# A nanobody against a TonB C-terminal domain

We began with a 126-residue nanobody set against a bacterial TonB C-terminal domain-containing protein, its CDR3 lying along the edge of the target's sheet.

Target: MLRHPDIQYFVLLKRVFKTTFDPIGALRAAFTNNQITRGSVETVLGVTLDAKGNLAELFVFKSSGISEYDQETLRTIRASAPFSTPPQKLLDAEGVIRMSWTFTVYL

Starting nanobody: QVQLVESGGGPVEAGGSLRLSCAASGRTSSIYAMAWFRQAPGKEREFLSVLFWSSGETSIADSVKGRFTMSRDPAKITVYLQMNGLKPEDTAVYYCAALRLGEGGLGPFGFGTFDWGQGTQVTVSS

The predicted pose of the binder on its target:
Amino acid sequence: MLRHPDIQYFVLLKRVFKTTFDPIGALRAAFTNNQITRGSVETVLGVTLDAKGNLAELFVFKSSGISEYDQETLRTIRASAPFSTPPQKLLDAEGVIRMSWTFTVYL
Amino acid sequence: QVQLVESGGGPVEAGGSLRLSCAASGRTSSIYAMAWFRQAPGKEREFLSVLFWSSGETSIADSVKGRFTMSRDPAKITVYLQMNGLKPEDTAVYYCAALRLGEGGLGPFGFGTFDWGQGTQVTVSS
Repeated sequence: MLRHPDIQYFVLLKRVFKTTFDPIGALRAAFTNNQITRGSVETVLGVTLDAKGNLAELFVFKSSGISEYDQETLRTIRASAPFSTPPQKLLDAEGVIRMSWTFTVYL
Repeated sequence: QVQLVESGGGPVEAGGSLRLSCAASGRTSSIYAMAWFRQAPGKEREFLSVLFWSSGETSIADSVKGRFTMSRDPAKITVYLQMNGLKPEDTAVYYCAALRLGEGGLGPFGFGTFDWGQGTQVTVSS
């Protein structure tokens, strides 16, 4: 039952990540080292927040194949914490919200 | 909106093996990935492995790499966790999760949410 207010929480998180994410250095390094072999660079992270918006869990679901890019996506999540308090209805039985977040740059 | 049922847990001796199964039903066509987690008594839930459904590609957490392998049966919308060389510290409730992507999909700053199973207990005796 995701409704308009629930989507707004994810929109808030997206805006924070957009403001914080700075992949330029990692991408320049990857170009210089001939590491870019595709039309895009993408990392998928698992992110868990507790009921107060603190970061409880962070891990890489899918690596981009570029270590510095993956590290920048992880830095983005950590630097964005603590997050706005999640709406109660988004919390699971353990009192956390478990999400994935995909960071994609099209080249 | 995806229902998940784990099975295959139980007692096992140290050094032994178990194969966990997770069958998905419901809106399974929207599944992007399926994953295994575990939670030991008094600890936070720990990510173990993920399988991306369209490609079949897997990723395994470093803590269990070399001992655990994830696979699938696409005909049954089922994933497996093969656990070898089990140790007492592997004792936990093992959870299956299905990742469904939300608005934005795989685009820049896309998000997803998980549907969870009830868990299956694995107990490794020394």

Numbering is sequential along each chain, not by an antibody scheme. Every structure here, and every gain, loss or tie, was computed rather than measured.

Binder Gly110 and Gly112 made backbone hydrogen bonds with target Thr102 and Ser100, while binder Phe109, Phe111 and Thr113 reached toward the neighboring helix. Binder Phe37, Phe47, Val50, Phe52, Leu99 and Phe114 gathered around target Phe61. Each step altered the parent, meaning the best design so far.

## 1. Gly112Asp

Gly112Asp, in CDR3, was predicted to impair binding, and we kept the parent. The glycine had hydrogen-bonded to target Ser100, whereas the variant could not be placed reliably. A charged side chain may fit poorly where the backbones meet.

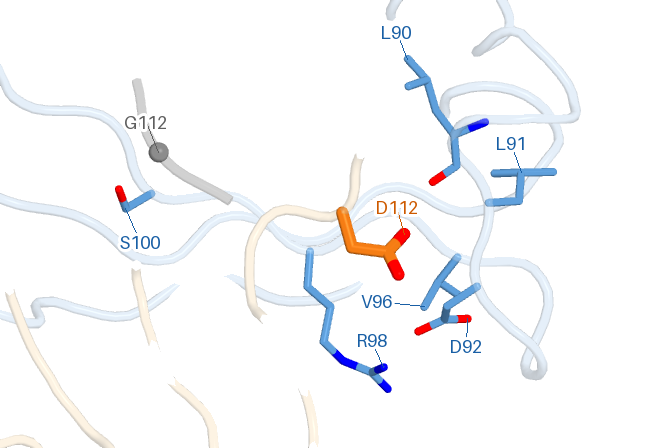
Gly112Asp laid onto the parent's pose near target Asp92, Arg98 and Ser100, with the old residue gray, the new orange and the target blue. Throughout, dashed lines are the polar contacts of just the one model drawn; a bond that most other predictions lack is treated as absent in the text.

## 2. Pro108Ile

Pro108Ile was disfavored by the calculation and dropped. This CDR3 proline only grazed target Thr102, Thr104 and Tyr106, yet its replacement left the binding mode uncertain. Perhaps its ring helped shape the loop.

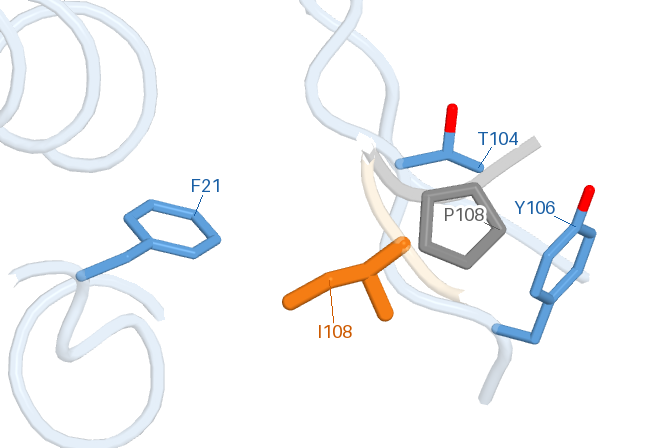
Pro108Ile with target Phe21, Thr104 and Tyr106.

## 3. Tyr32Leu

Tyr32Leu, in CDR1, gave a poorer predicted binder, so tyrosine stayed. It had merely brushed target Val44, too little to explain why the variant found no dependable pose.

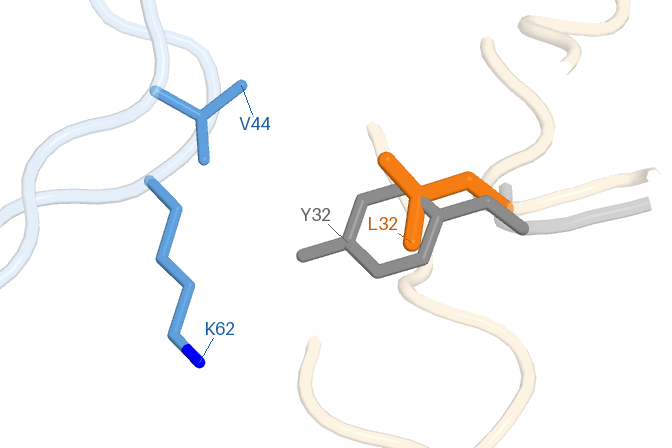
Tyr32Leu with target Val44 and Lys62.

## 4. Glu103Leu/Thr113Phe

Glu103Leu/Thr113Phe was predicted to stabilize the complex greatly and became the parent. In CDR3, Glu103 had lacked a lasting contact, but leucine reached Ile7 on the target's helix. Phe113 kept threonine's contact with target Phe10 and added Ile97, while binder Phe109 left target Lys14.

Both changes plausibly buried more hydrophobic surface, though their shares could not be separated.

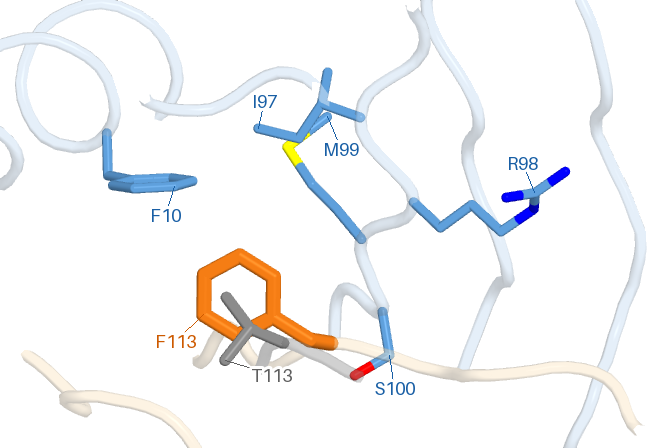
Thr113Phe with target Phe10, Ile97 and Met99.

## 5. Phe109Leu/Phe114Tyr

Phe109Leu/Phe114Tyr was expected to reduce affinity and was discarded. Binder Leu109 gained packing and a backbone hydrogen bond with target Lys14 but lost Phe21. Binder Tyr114 kept phenylalanine's contacts and added hydrogen bonds to target Thr48 and Glu57.

Those bonds may not have repaid the cost of desolvating a hydroxyl or losing a ring. Either change could have been responsible.

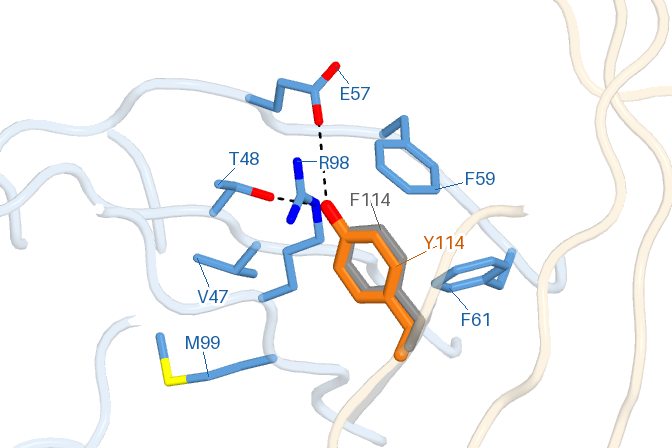
Phe114Tyr with target Thr48, Glu57, Phe59 and Phe61.

## 6. Phe111Leu

Phe111Leu was predicted to improve binding, and we carried it forward. The CDR3 phenylalanine had rested against target Phe10 and Trp101. Leucine held both and added Met99, which binder Phe113 now touched too. A compact, branched side chain apparently nestled better between helix and strand.

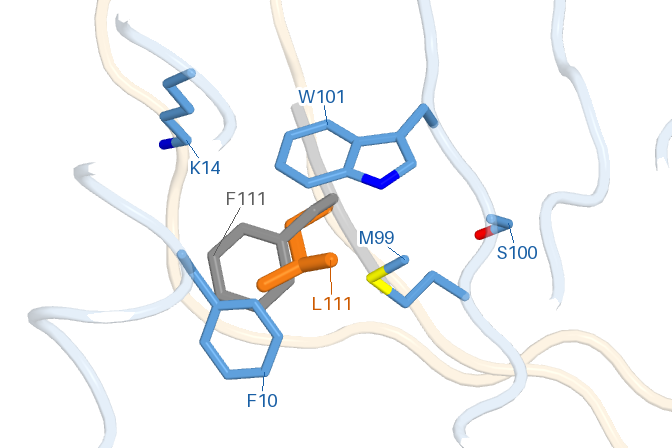
Phe111Leu with target Phe10, Met99 and Trp101.

## 7. Leu99Arg

Leu99Arg was strongly disfavored by the calculation, leaving the parent unchanged. This CDR3 leucine had leaned on target Phe61. Arginine did too, while also touching Val44 and hydrogen-bonding to Ser100 and Thr102. Binder Leu106 and Phe109 also reached target Lys14.

Burying a charge without an acidic partner probably cost more than these contacts returned.

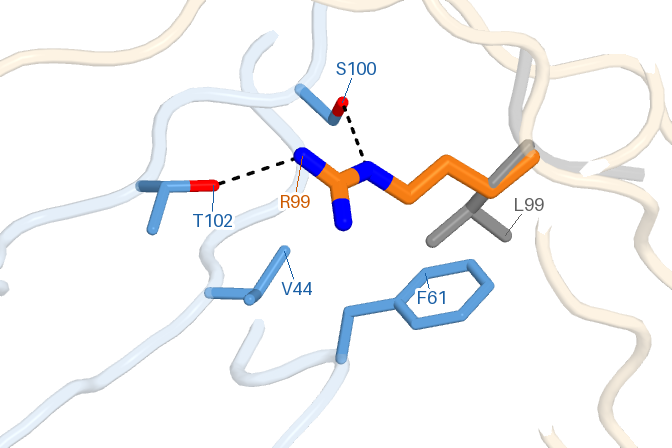
Leu99Arg with target Val44, Phe61, Ser100 and Thr102.

## 8. Leu111Met

Leu111Met was predicted to destabilize the complex, so leucine remained. Methionine kept target Phe10 and Trp101, but both it and binder Phe113 lost target Met99. That echoed the original phenylalanine, suggesting that shape mattered beyond hydrophobicity.

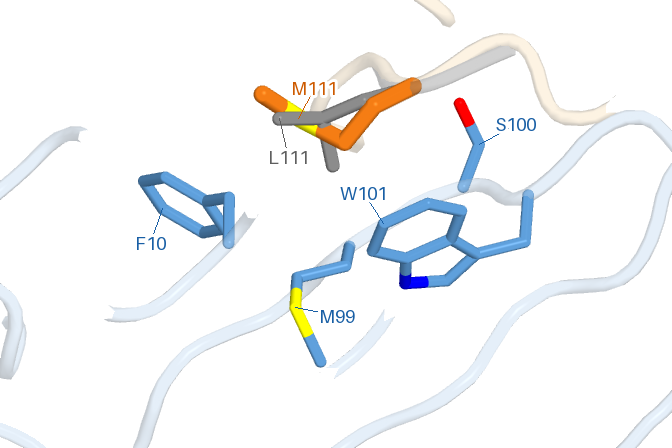
Leu111Met with target Phe10, Met99 and Trp101.

## 9. Phe113Leu

Phe113Leu was expected to reduce affinity sharply and was rejected. The binder's ring had covered target Phe10 and Met99, whereas leucine touched only Leu2. Binder Phe37 lost target Phe61, and binder Phe114 lost target Gly46 and Phe59.

Binder Arg45 gained a salt bridge with target Glu94, but like charges also drew together nearby. The ring seemed to help seat the wider interface.

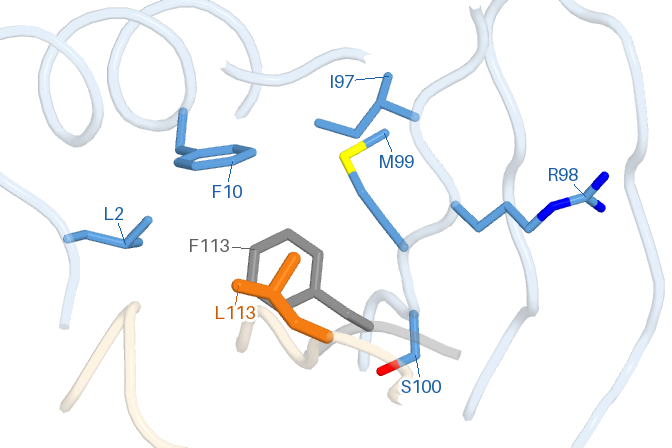
Phe113Leu with target Leu2, Phe10 and Met99.

## 10. Arg100Gln/Pro108Ser

Arg100Gln/Pro108Ser gave a much poorer predicted binder with no trustworthy pose, and we set it aside. In the parent's CDR3, Arg100 had no persistent target contact, while Pro108 paired its backbone with target Thr104. Losing the proline may again have loosened the loop, but Arg100Gln could also have contributed.

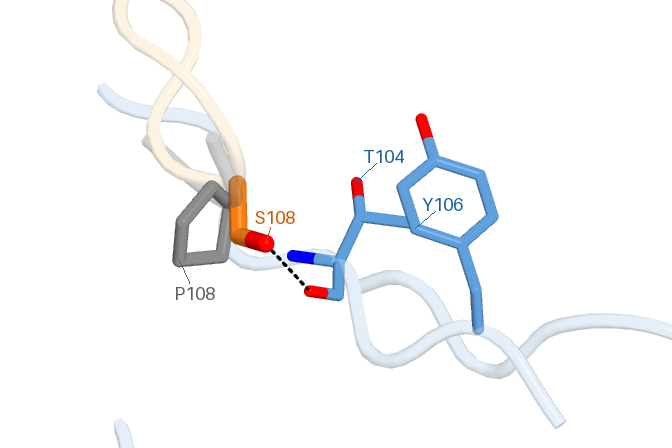
Pro108Ser with target Thr104 and Tyr106.

## 11. Gly104Gln

Gly104Gln was favored by the calculation and joined the parent. The CDR3 glycine had skimmed target Lys14, and glutamine made no stable contact, although binder Phe109 regained that lysine. The contacts explained little; replacing glycine may have restrained the loop.

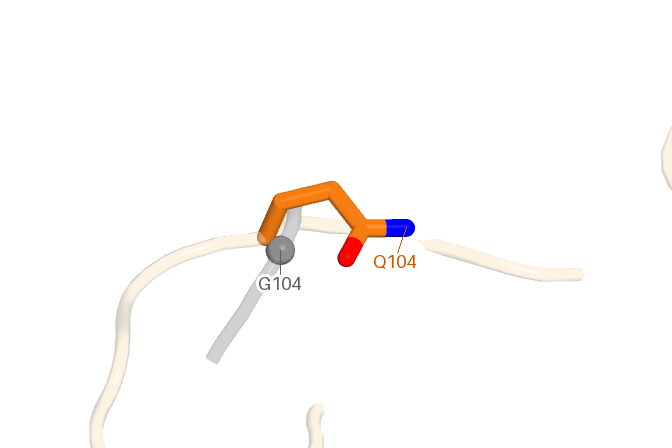
Gly104Gln, with no target residue close enough to be drawn.

## 12. Gly110Arg

Gly110Arg left predicted binding essentially unchanged and was not adopted. The CDR3 backbone still bonded to target Thr102, and arginine now lay against that residue, while binder Phe109 lost target Lys14. Evidently there was room here for a long side chain.

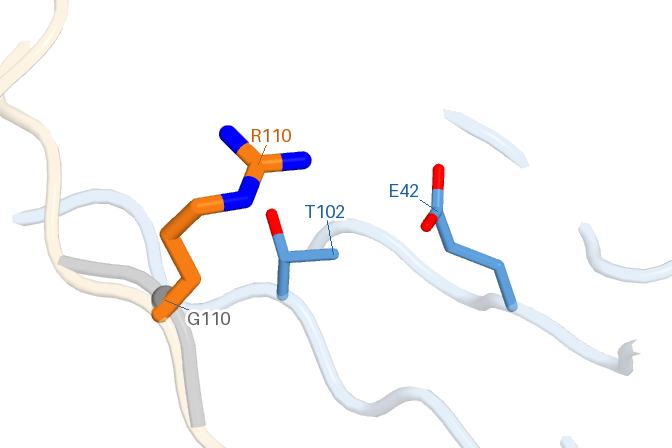
Gly110Arg with target Glu42 and Thr102.

## 13. Gly110Arg/Phe113Leu

Gly110Arg/Phe113Leu was predicted to impair binding severely, and the parent stood. Binder Arg110 preserved the backbone bond to target Thr102. Binder Leu113, however, gave up target Phe10, Ile97 and Met99, keeping only Leu2, and binder Phe37 and Ala97 lost target Phe61. Since arginine alone had been neutral, the leucine was the likely cause.

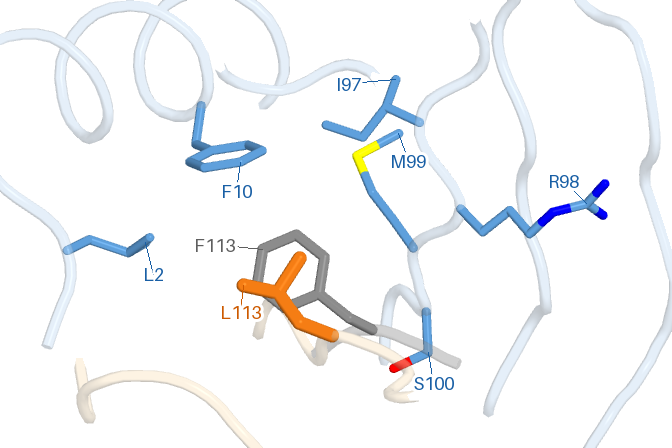
Phe113Leu with target Leu2, Phe10, Ile97 and Met99.

## 14. Pro108Gln/Leu111Val

Pro108Gln/Leu111Val was predicted to destabilize the complex markedly and went no further. Binder Gln108 still bonded to target Thr104, and binder Val111 kept leucine's partners. Farther away, target Phe61 exchanged binder Phe37 and Ala97 for Ala33 and Val50, and binder Trp116 lost target Phe59.

A freer loop or a shorter side chain may have shifted the nanobody; we could not tell which.

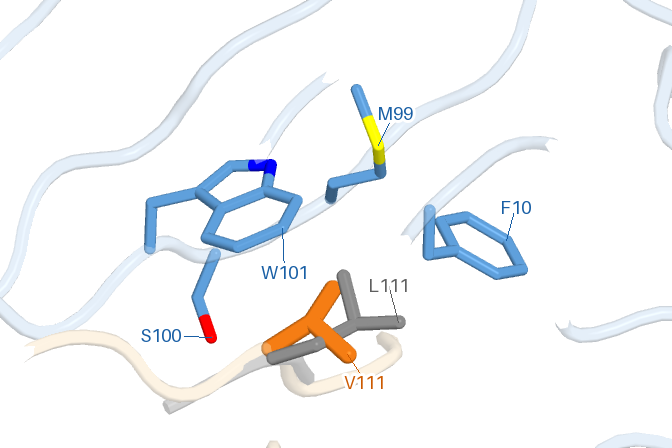
Leu111Val with target Phe10, Met99 and Trp101.

## 15. Val50Leu/Gly110Arg

Val50Leu/Gly110Arg was expected to enhance affinity and became the parent. In CDR2, valine had hardly reached target Phe61, whereas leucine settled against Lys62. Binder Arg110 kept glycine's backbone bond and packed against target Thr102, now also forming a salt bridge with Glu42 and a hydrogen bond to Thr104. Binder Phe109 again lost target Lys14.

Because arginine alone had been neutral, Leu50 probably contributed, either directly or by helping arginine reach its partners.

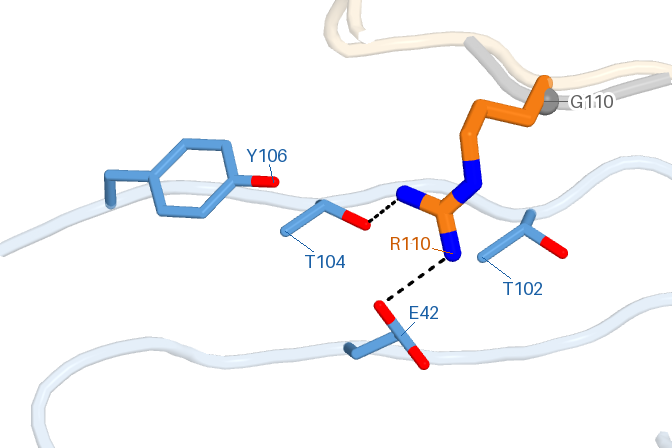
Gly110Arg with target Glu42, Thr102 and Thr104.

## 16. Phe113Tyr

Phe113Tyr was neutral in the calculation, so phenylalanine stayed. Binder Tyr113 retained target Phe10 but lost Ile97 and Met99. Beside the leucine results, this suggested that a ring against Phe10 mattered most.

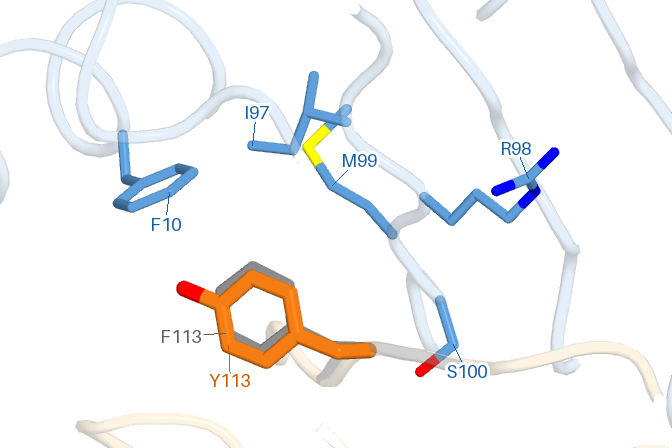
Phe113Tyr with target Phe10, Ile97 and Met99.

## What this target wants

The best design came from step 15 and carried Val50Leu/Glu103Leu/Gly104Gln/Gly110Arg/Phe111Leu/Thr113Phe. It was a far better predicted binder than the start, with a confidently modelled interface.

Final nanobody: QVQLVESGGGPVEAGGSLRLSCAASGRTSSIYAMAWFRQAPGKEREFLSLLFWSSGETSIADSVKGRFTMSRDPAKITVYLQMNGLKPEDTAVYYCAALRLGLQGLGPFRLGFFDWGQGTQVTVSS

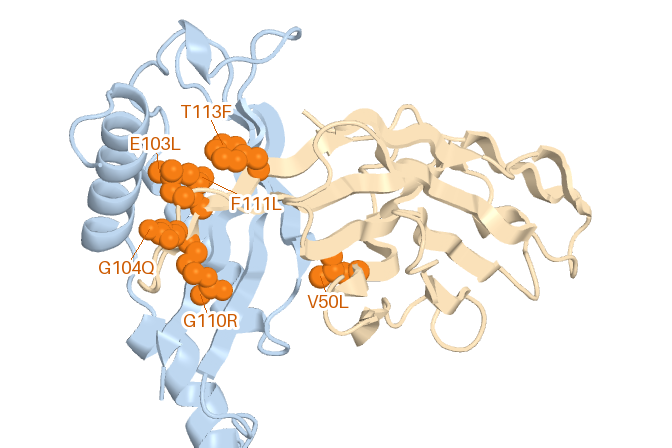
The whole final complex, with the target pale blue, the binder pale orange and side chains differing from the start as orange spheres.

The predictions favored a CDR3 whose backbone paired with the target's strand from Arg98 to Thr104, through binder Pro108, Arg110, Gly112 and Phe114. Toward the helix, they favored an aromatic ring at binder 113 and leucine at 111, both against target Phe10. The best design also set Leu103 against target Ile7 and kept Phe109 against target Phe17, Phe21 and Trp101.

On the sheet's other face, they favored hydrophobic cover for target Phe59 and Phe61, supplied by binder Phe37, Phe47, Leu99, Phe114 and Trp116. At the margins, they favored glutamine at binder 104, and Leu50 together with Arg110, which met target Lys62 and Glu42 respectively.

The calculations argued against arginine at binder 99, aspartate at 112, methionine at 111 and leucine at 32 or 113, and every variant lacking Pro108 fared worse. Extra hydrogen bonds alone did not guarantee better predicted binding, whereas well-fitted hydrophobic packing accompanied most of the gains.